Designing a nanobody against a DUF1579 domain-containing protein

A glutamate, flanked by two prolines, sits in a loop of the target, a DUF1579 domain-containing protein from a Gammaproteobacteria bacterium. The starting nanobody was modelled against this loop, a second proline-bearing loop and the neighbouring strands. Every structure and every effect on binding described here was computed by a prediction model, and none was measured.

Target sequence: MNNTRKLILSCVVIMFCAPAFAEQTEFPYGEKRPCMQDPLAEFGRYIGEWDIADSTLSPDGKQWVPGAGGKWNFVCIGNGIAIQDFWLPNDGKIGTNLRTYNEQAKQWDIAWTITGMSGFAHILARKEADGNIVMHYKSPIPEPARRITFFPPTAKGWDWKLEISSDAGENWIEVYRITATPTK

Starting nanobody: QVQLQESGGGLVQAGGSLKLSCTASGLTMKLFIMGWFRQIARKKREFVASINSGGGRTNYLDSVKGRFIISRDDAKNTLYLQMNSLKPEDTAVYYCAAEKYLFSGELTEDADYWGQGTQVTVSS

This is the structural model for those sequences.
């Protein structure tokens, strides 16, 4: 309940009041700018608050059914340690990914969990030449297989899809899609 | 409209066998994790078995492992449960369930679609 919050806001008008800025222990996030530099900028371009319009493939596979929508918020954590998102659908679930960049592997290591899930999933992601970020589960390995695509943002927002494969990645079926628009 | 219709329940002696079927309409089973739950009188509904699309990964309640075999025929849109070496404690209403592959890879009590159930009674 009692966070040891420190009020830092009053120094905005007086920029030069203190040369050594030592008070930072109550920040849940940190500065945004380190996540806007490559390679972190690959997911950093999604930082912000987003209104979600979602759709699910109908049970018979023939049409798209609008979902209830929600919020999806991305933040820079620890001045560039990670990008974390908060998936807040209007159905009461809460999900989060912690997205860290692996410099040696030149790809993202992501931990995913959501309401009702035991533990977390390890997901790997790479930005491809077309600007898409494509994600696959590393562990536990899902059956059917799962593939997630983040499409590059524009001024109007960005798109996202989830695909499954029942034949080990030979054919993919899109089962869930999201359009994200800026809240701010 | 999605419907899941179970059949094949009935009365059987302990040690006997029974095969349940669940025919789905209004859904394409390959998009779903399929499975069975049961409700023993005066108890919470419990997971029995599931089978995933694709490679056919199965999960079983520990007390039925080795006795029950789940299978699916996606071309016929039909799910099966072969129940062998039946015991009186297997007496329950058995429900077919289907869950989409969205956020979880496991069949849960919050499955999207449910059948009306079929009674299995195992006499001593």
């Amino acid at each position: 309940m009692n966070n040891t919050r420190k009020l830092i806001l009053s120094c905005v008008v007086i920029m030069f009041c203190a040369p050594a800025f030592a008070e930072q222990t109550e920040f849940p996030y940190g500065e945004k700018r380190p996540c806007m530099q490559d390679p972190l900028a690959e997911f950093g371009r999604y930082i912000g608050e987003w209104d979600i319009a979602d759709s699910t493939l109908s049970p018979d596979g023939k049409q798209w059914v609008p979902g209830a929508g929600g919020k999806w918020n991305f933040v820079c954590i620890g001045n560039g340690i990670a990008i974390q998102d908060f998936w807040l659908p209007n159905d009461g679930k809460i999900g989060t990914n912690l997205r860290t960049y692996n410099e040696q592997a030149k790809q993202w290591d992501i931990a995913w969990t959501i309401t009702g899930m035991s533990g977390f999933a390890h997901i790997l992601a790479r930005k491809e030449a077309d600007g898409n970020i494509v994600m696959h589960y590393k562990s536990p390995i899902p059956e059917p297989a799962r593939r997630i695509t983040f499409f590059p943002p524009t001024a109007k927002g960005w798109d996202w899809k989830l695909e499954i494969s029942s034949d080990a990645g030979e054919n993919w079926i899109e089962v869930y899609r999201i359009t994200a628009t800026p809240t701010k | 409209q999605v419907q899941l219709q179970e059949s094949g329940g009935g009365l059987v002696q302990a040690g006997g066998s029974l095969k349940l079927s669940c025919t789905a309409s209004g859904l394409t089973m390959k998009l779903f994790i399929m499975g069975w739950f049961r409700q023993i009188a005066r108890k919470k509904r419990e997971f029995v078995a599931s089978i995933n699309s694709g490679g056919g990964r199965t999960n079983y309640l520990d007390s039925v492992k080795g006795r029950f075999i789940i299978s699916r025929d996606d071309a016929k849109n039909t799910l099966y449960l072969q129940m062998n070496s039946l015991k009186p404690e297997d007496t329950a209403v058995y429900y077919c369930a289907a869950e989409k592959y969205l956020f979880s890879g496991e069949l849960t009590e919050d499955a999207d679609y449910w059948g009306q159930g079929t009674q299995v009674t195992v006499s001593s």

Residues are numbered sequentially along each chain, without an antibody numbering scheme. At the start, the nanobody's CDR2 loop met that glutamate, target E143, while CDR1 lay against target P59 and CDR3 reached across the strands. Each round mutated the best design so far, called the reference.

Round 1 introduced F32I in CDR1, and the design ranked far worse. The phenylalanine had rested against target P59, and with isoleucine the model could not place the nanobody reliably. A flat aromatic ring makes a good partner for proline, and a shorter, branched side chain probably could not replace it, although there was no dependable structure in which to check this.

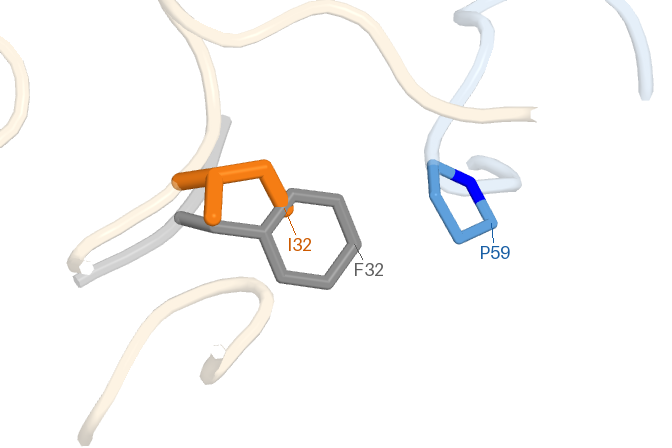
F32I is shown with target P59, with the old side chain in gray, the new one in orange and the target in blue. In every panel, a dashed line is a polar contact in that particular model; the text goes by what most predictions agree on, which may be fewer bonds.

In round 2, L102Q in CDR3 ranked far worse. The leucine had nestled against target T56 and Y176 while its backbone hydrogen-bonded to target R146. Glutamine only grazed E143 and R146, and the pose shifted. Binder R57 gained a salt bridge to target E143, but CDR2 lost hydrogen bonds to E143 and S166. A polar amide apparently could not anchor CDR3 on this largely nonpolar patch.

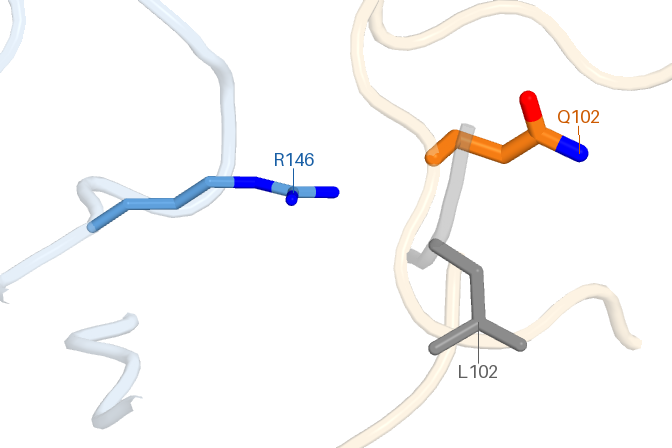
L102Q is shown near target R146, with the old binder superimposed on the new pose.

Round 3 tested R57K in CDR2, which ranked worse. Arginine had lain along target E143 and hydrogen-bonded to it through its own backbone. Lysine kept the side-chain contact but lost the bond, so a positive charge beside the glutamate was evidently not sufficient.

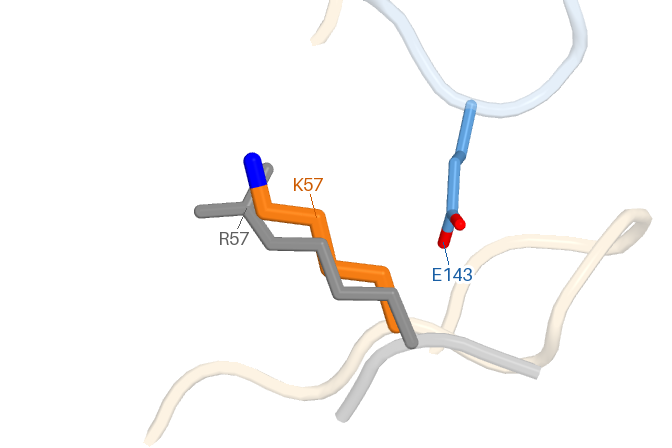
R57K is shown beside target E143.

Round 4 combined T28L in CDR1 with K100R in CDR3, and the pair ranked better. Position 28 kept its backbone-to-backbone hydrogen bond with target P59, while leucine leaned against target D60 in place of threonine's bond to that residue's backbone. Arginine preserved the lysine's hydrogen bond to the backbone of target L57 but gave up its contacts with T56 and P59. These exchanges did not clearly explain the gain, and neither mutation could be credited alone. Both entered the reference.

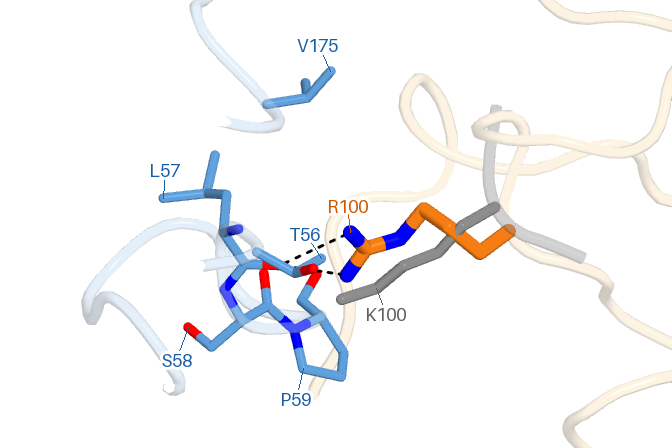
K100R is shown among target T56, L57, S58, P59 and V175.

The CDR2 mutations of round 5, N52T and G55H, left the ranking about the same. Asparagine had touched target E143 and hydrogen-bonded to its backbone, whereas threonine only brushed E143 and P144. Histidine came marginally into contact with E143, where glycine had made no consistent contact. Binder L102 also lost touch with target V175. The asparagine's bond thus seemed dispensable in this combination, but the pair was not kept.

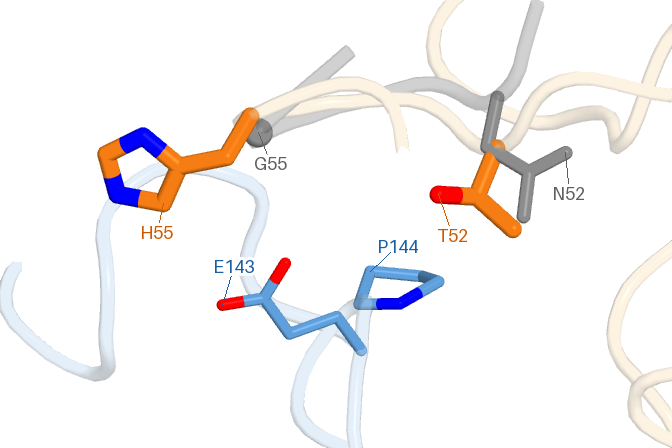
N52T and G55H are shown with target E143 and P144.

With G54K in CDR2, round 6 produced a design that ranked better. Glycine had just reached target S166, and lysine made no lasting contact with the target at all. The differences lay elsewhere: binder S53 switched its hydrogen bond from target S166 to E143, binder Y101 gained one to target R146, and binder L102 left target T56. The lysine may have acted indirectly, by changing how the loop sat. It was carried forward.

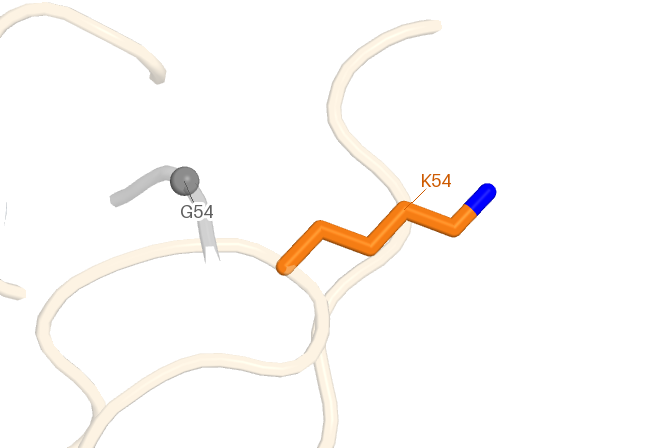
G54K is shown with the old binder superimposed on the new pose and no target residue near enough to draw.

Round 7 made the mutation R57S, and the result ranked worse. In the current reference, the arginine also reached the backbone of target I141 with a hydrogen bond. Serine kept the backbone bond to target E143 and added one from its hydroxyl, but lost both the link to I141 and the close fit along the glutamate. The new polar contact did not appear to make up the difference.

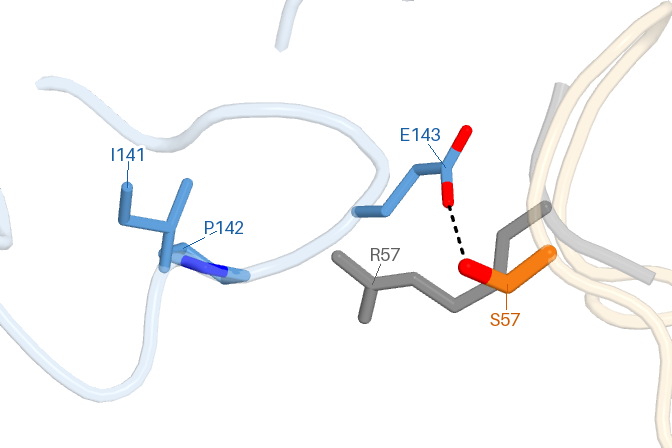
R57S is shown with target I141, P142 and E143.

Round 8 paired N52K with R57L, and this design ranked far worse. Lysine still touched target E143 but lacked the asparagine's bond to its backbone. Leucine scarcely reached E143 and made none of the arginine's hydrogen bonds. Binder S53 settled against the glutamate, while binder L31 and L102 lost contact with target L57 and V175, respectively. Stripping hydrogen bonds from both positions at once may have loosened CDR2, though their shares of the loss could not be separated.

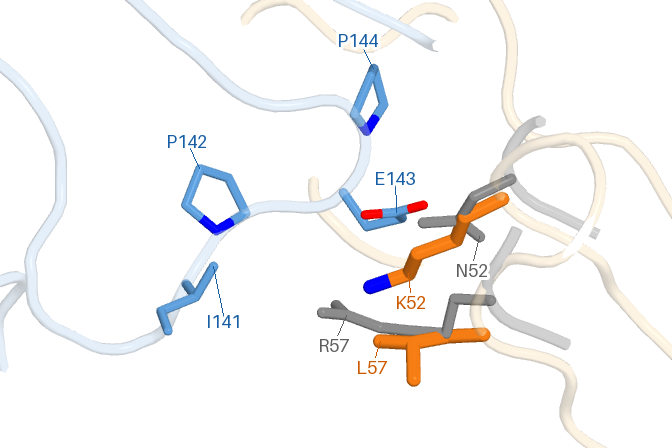
R57L and N52K are shown along target I141, P142, E143 and P144.

R57A and Y101D, introduced together in round 9, ranked far worse. Alanine retained only the backbone bond to target E143. In CDR3, the tyrosine had fitted among target E143, P144, R146 and I164, hydrogen-bonding to R146 and to the backbone of P144. Aspartate made only a glancing contact with R146, despite their opposite charges, and binder S53 lost its bond to E143. Removing so well seated a ring was a plausible cause, but the alanine may also have contributed.

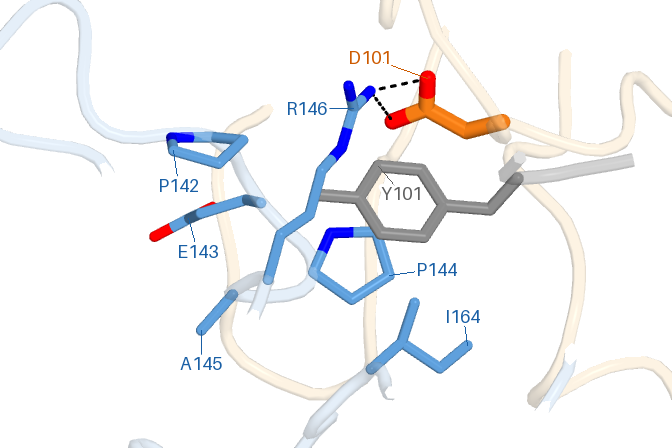
Y101D is shown with target P142, E143, P144, A145, R146 and I164.

Round 10 tried N52Y alone, and it ranked far worse. Tyrosine lay against target E143 without bonding to its backbone. Binder R57 and Y101 also lost their bonds to the backbones of target I141 and P144, and binder L31 left target L57. Since the threonine variant had done without the asparagine's bond, the likelier problem was a rigid, bulky ring disturbing its neighbours.

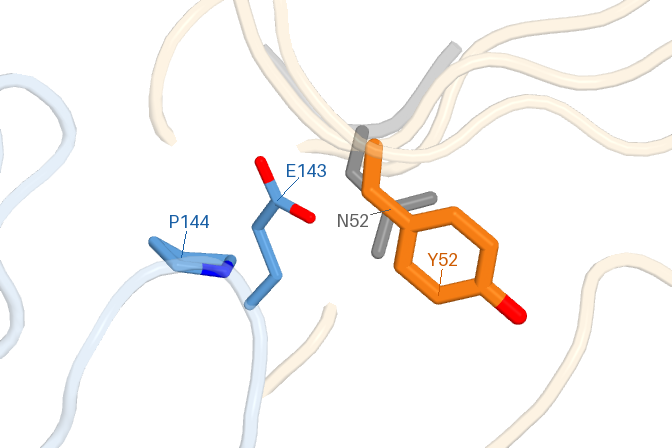
N52Y is shown next to target E143 and P144.

In round 11, R57G ranked about level with the reference and was not adopted. Glycine made only faint contact with target E143 and lost the arginine's hydrogen bonds. Binder K54 now touched target S166, and binder V2 parted from target P59. The contacts did not explain why glycine was tolerated when lysine and serine were not. Its backbone freedom may have let the loop adjust, and in any case the arginine's bonds could not be considered essential.

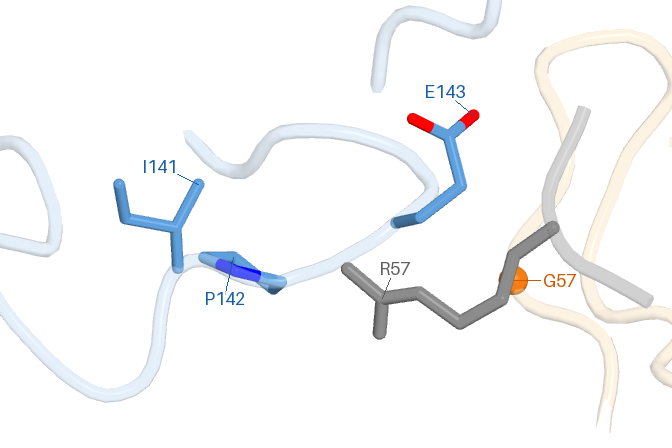
R57G is shown with target I141, P142 and E143.

Round 12 placed G105F in CDR3, and the design ranked better. Glycine had only skimmed target R146, whereas phenylalanine spread against target Y137, P140 and P142. A tyrosine and two prolines offer a ring surface well suited to an aromatic partner, and covering it probably accounted for the gain. F105 became part of the reference.

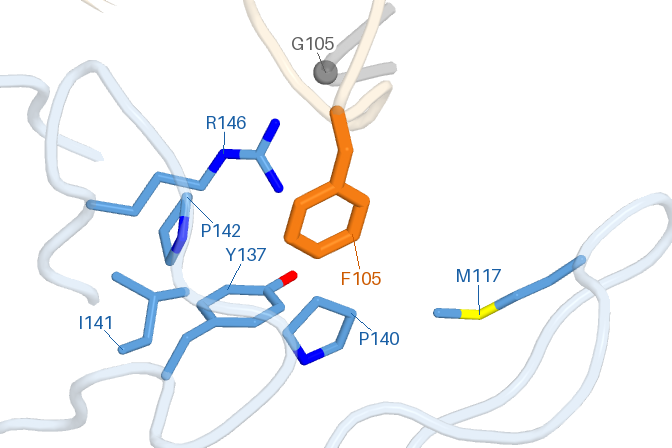
G105F is shown with target M117, Y137, P140, I141, P142 and R146.

The mutation in round 13, L27Y in CDR1, ranked worse. Both leucine and tyrosine rested against target P59, and binder L31 gained a contact with the same proline. The contacts offered no clear reason for the decline, but an aromatic ring was plainly not favored at every position around P59.

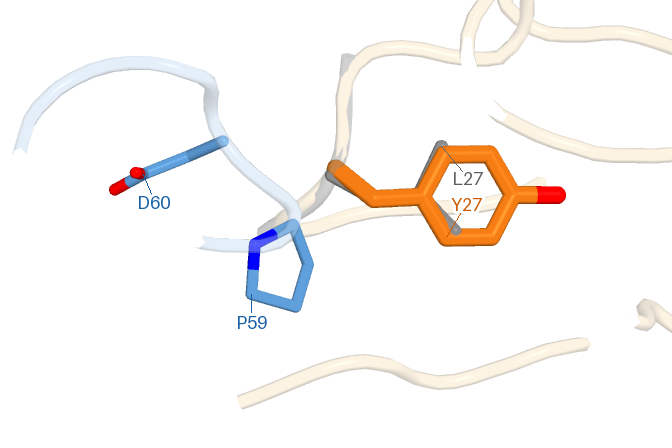
L27Y is shown beside target P59 and D60.

Round 14 tested L102F, which ranked worse. Leucine in this reference touched target T56 and V175. Phenylalanine kept T56 and the backbone bond to R146, but exchanged V175 for target L162 and Y176. Its neighbour, binder F103, lost its own contact with Y176, and binder L31 moved from target L57 to I173. The larger ring may have competed with F103 for space. Together with the glutamine result, this suggested that position 102 needed a nonpolar side chain of moderate size.

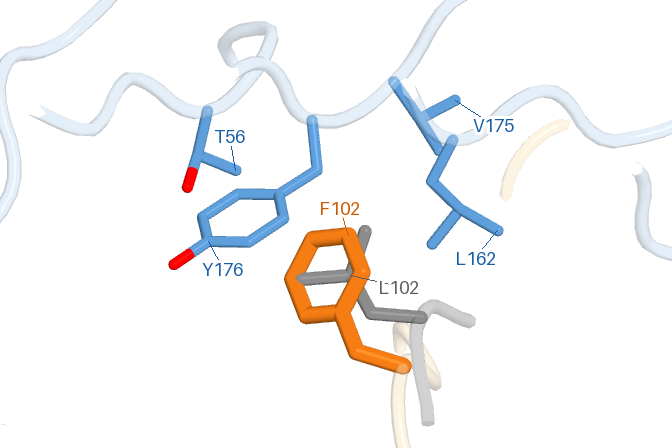
L102F is shown among target T56, L162, V175 and Y176.

F103W in CDR3 made little difference to the ranking in round 15. Tryptophan preserved the phenylalanine's backbone bond to target R146 and its contact with Y176, and extended to target W160 and L162. There seemed to be room for a larger ring, but the added surface brought no predicted gain in binding, and F103 stayed.

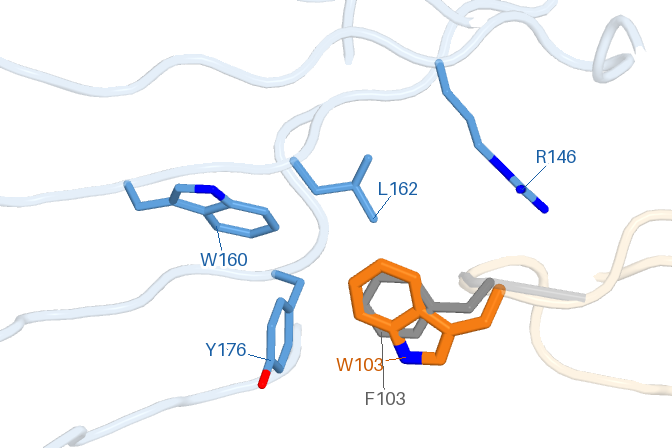
F103W is shown with target R146, W160, L162 and Y176.

Round 16 introduced S53R in CDR2, and the ranking was essentially unchanged. Serine had hydrogen-bonded to target E143 and touched P144. Arginine formed a salt bridge with E143 and reached target S166, but left P144. Elsewhere, binder F103 picked up target W160 and binder L31 lost target L57. Salt bridges on a surface compete with water, which may be why this one offered no advantage. The serine was retained.

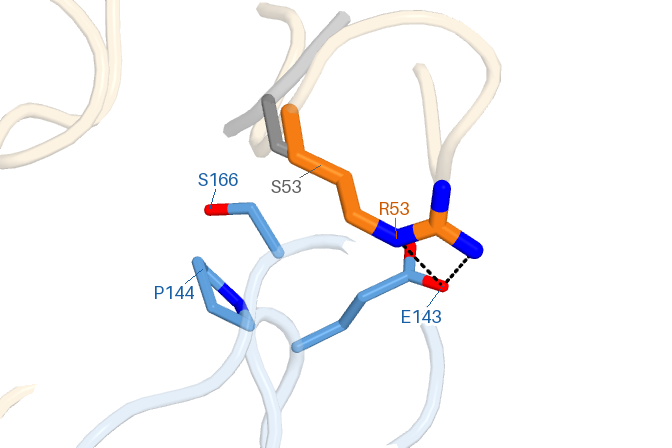
S53R is shown with target E143, P144 and S166.

In round 17, N52R ranked about the same as the reference and was not kept. Arginine reproduced both the asparagine's contact with target E143 and its bond to that backbone, and binder R57 gained a salt bridge to the glutamate. However, binder F105 drew away from target P140 and P142, and binder S53 from P144. These gains and losses may have cancelled. Unlike the tyrosine ring, this long, flexible side chain was accommodated.

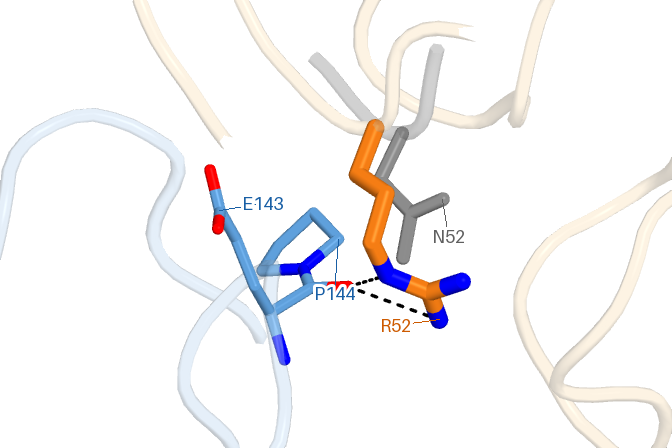
N52R is shown next to target E143 and P144.

Round 18 combined Y101W with F105D, and the design ranked far worse. Tryptophan covered the same target residues as tyrosine, along with A145, and kept a bond to the backbone of E143, but lost the hydrogen bonds to P144 and R146. Aspartate abandoned the phenylalanine's seat on target Y137, P140 and P142, making only fringe contacts with the loop and R146. Losing that aromatic contact and placing a negative charge near E143 could both have hurt, although the tryptophan's part could not be isolated.

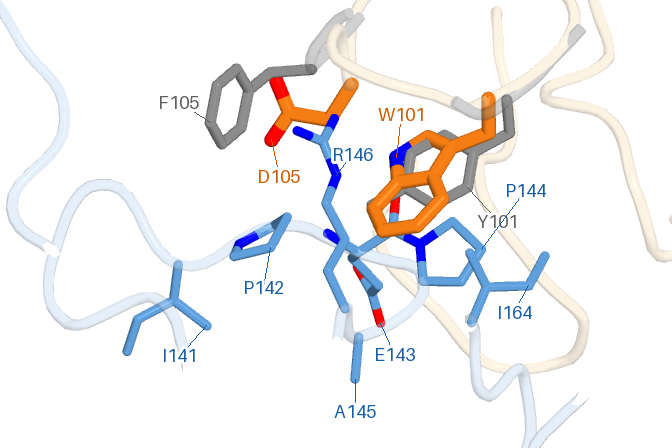
Y101W and F105D are shown with target I141, P142, E143, P144, A145, R146 and I164.

The best design overall was the reference established in round 12, carrying T28L, G54K, K100R and G105F. It ranked far better than the starting nanobody, and its interface was predicted with confidence.

Final nanobody: QVQLQESGGGLVQAGGSLKLSCTASGLLMKLFIMGWFRQIARKKREFVASINSKGGRTNYLDSVKGRFIISRDDAKNTLYLQMNSLKPEDTAVYYCAAERYLFSFELTEDADYWGQGTQVTVSS

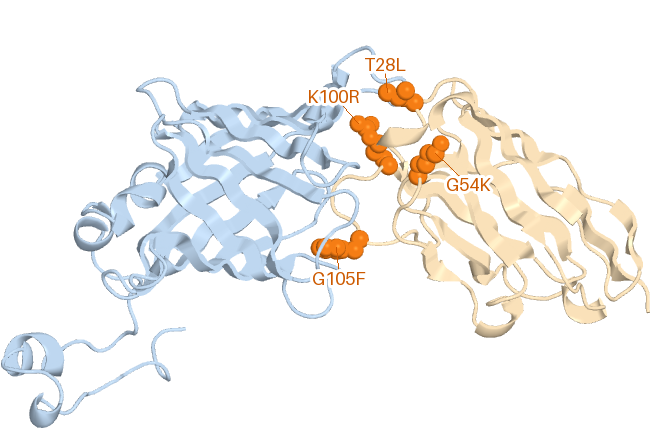
The final complex is shown with the target in pale blue, the nanobody in pale orange and the side chains that differ from the start as orange spheres.

The predictions favored a binder that covered the target's prolines and strand surface with well-fitted nonpolar side chains. Target P59 was best met by an aromatic ring at binder position 32 and leucine at 27, with the backbone of 28 supplying a hydrogen bond. In CDR3, the preferred arrangement had tyrosine at 101 against target P144, R146 and I164, leucine at 102 against T56 and V175, phenylalanine or tryptophan at 103 against Y176, and phenylalanine at 105 over Y137, P140 and P142. The backbone of binder residues 102 to 104 hydrogen-bonded to target R146, and binder R100 to the backbone of target L57.

Around target E143, the predictions favored keeping the hydrogen-bonding set of binder N52, S53 and R57, supported by K54, although some replacements were tolerated and added salt bridges brought no net benefit. They argued against isoleucine at 32, tyrosine at 27 or 52, lysine or serine at 57, and a polar or bulkier residue at 102. Aspartate in place of the ring at 101 or 105 also appeared best avoided, though each was tested only alongside another mutation.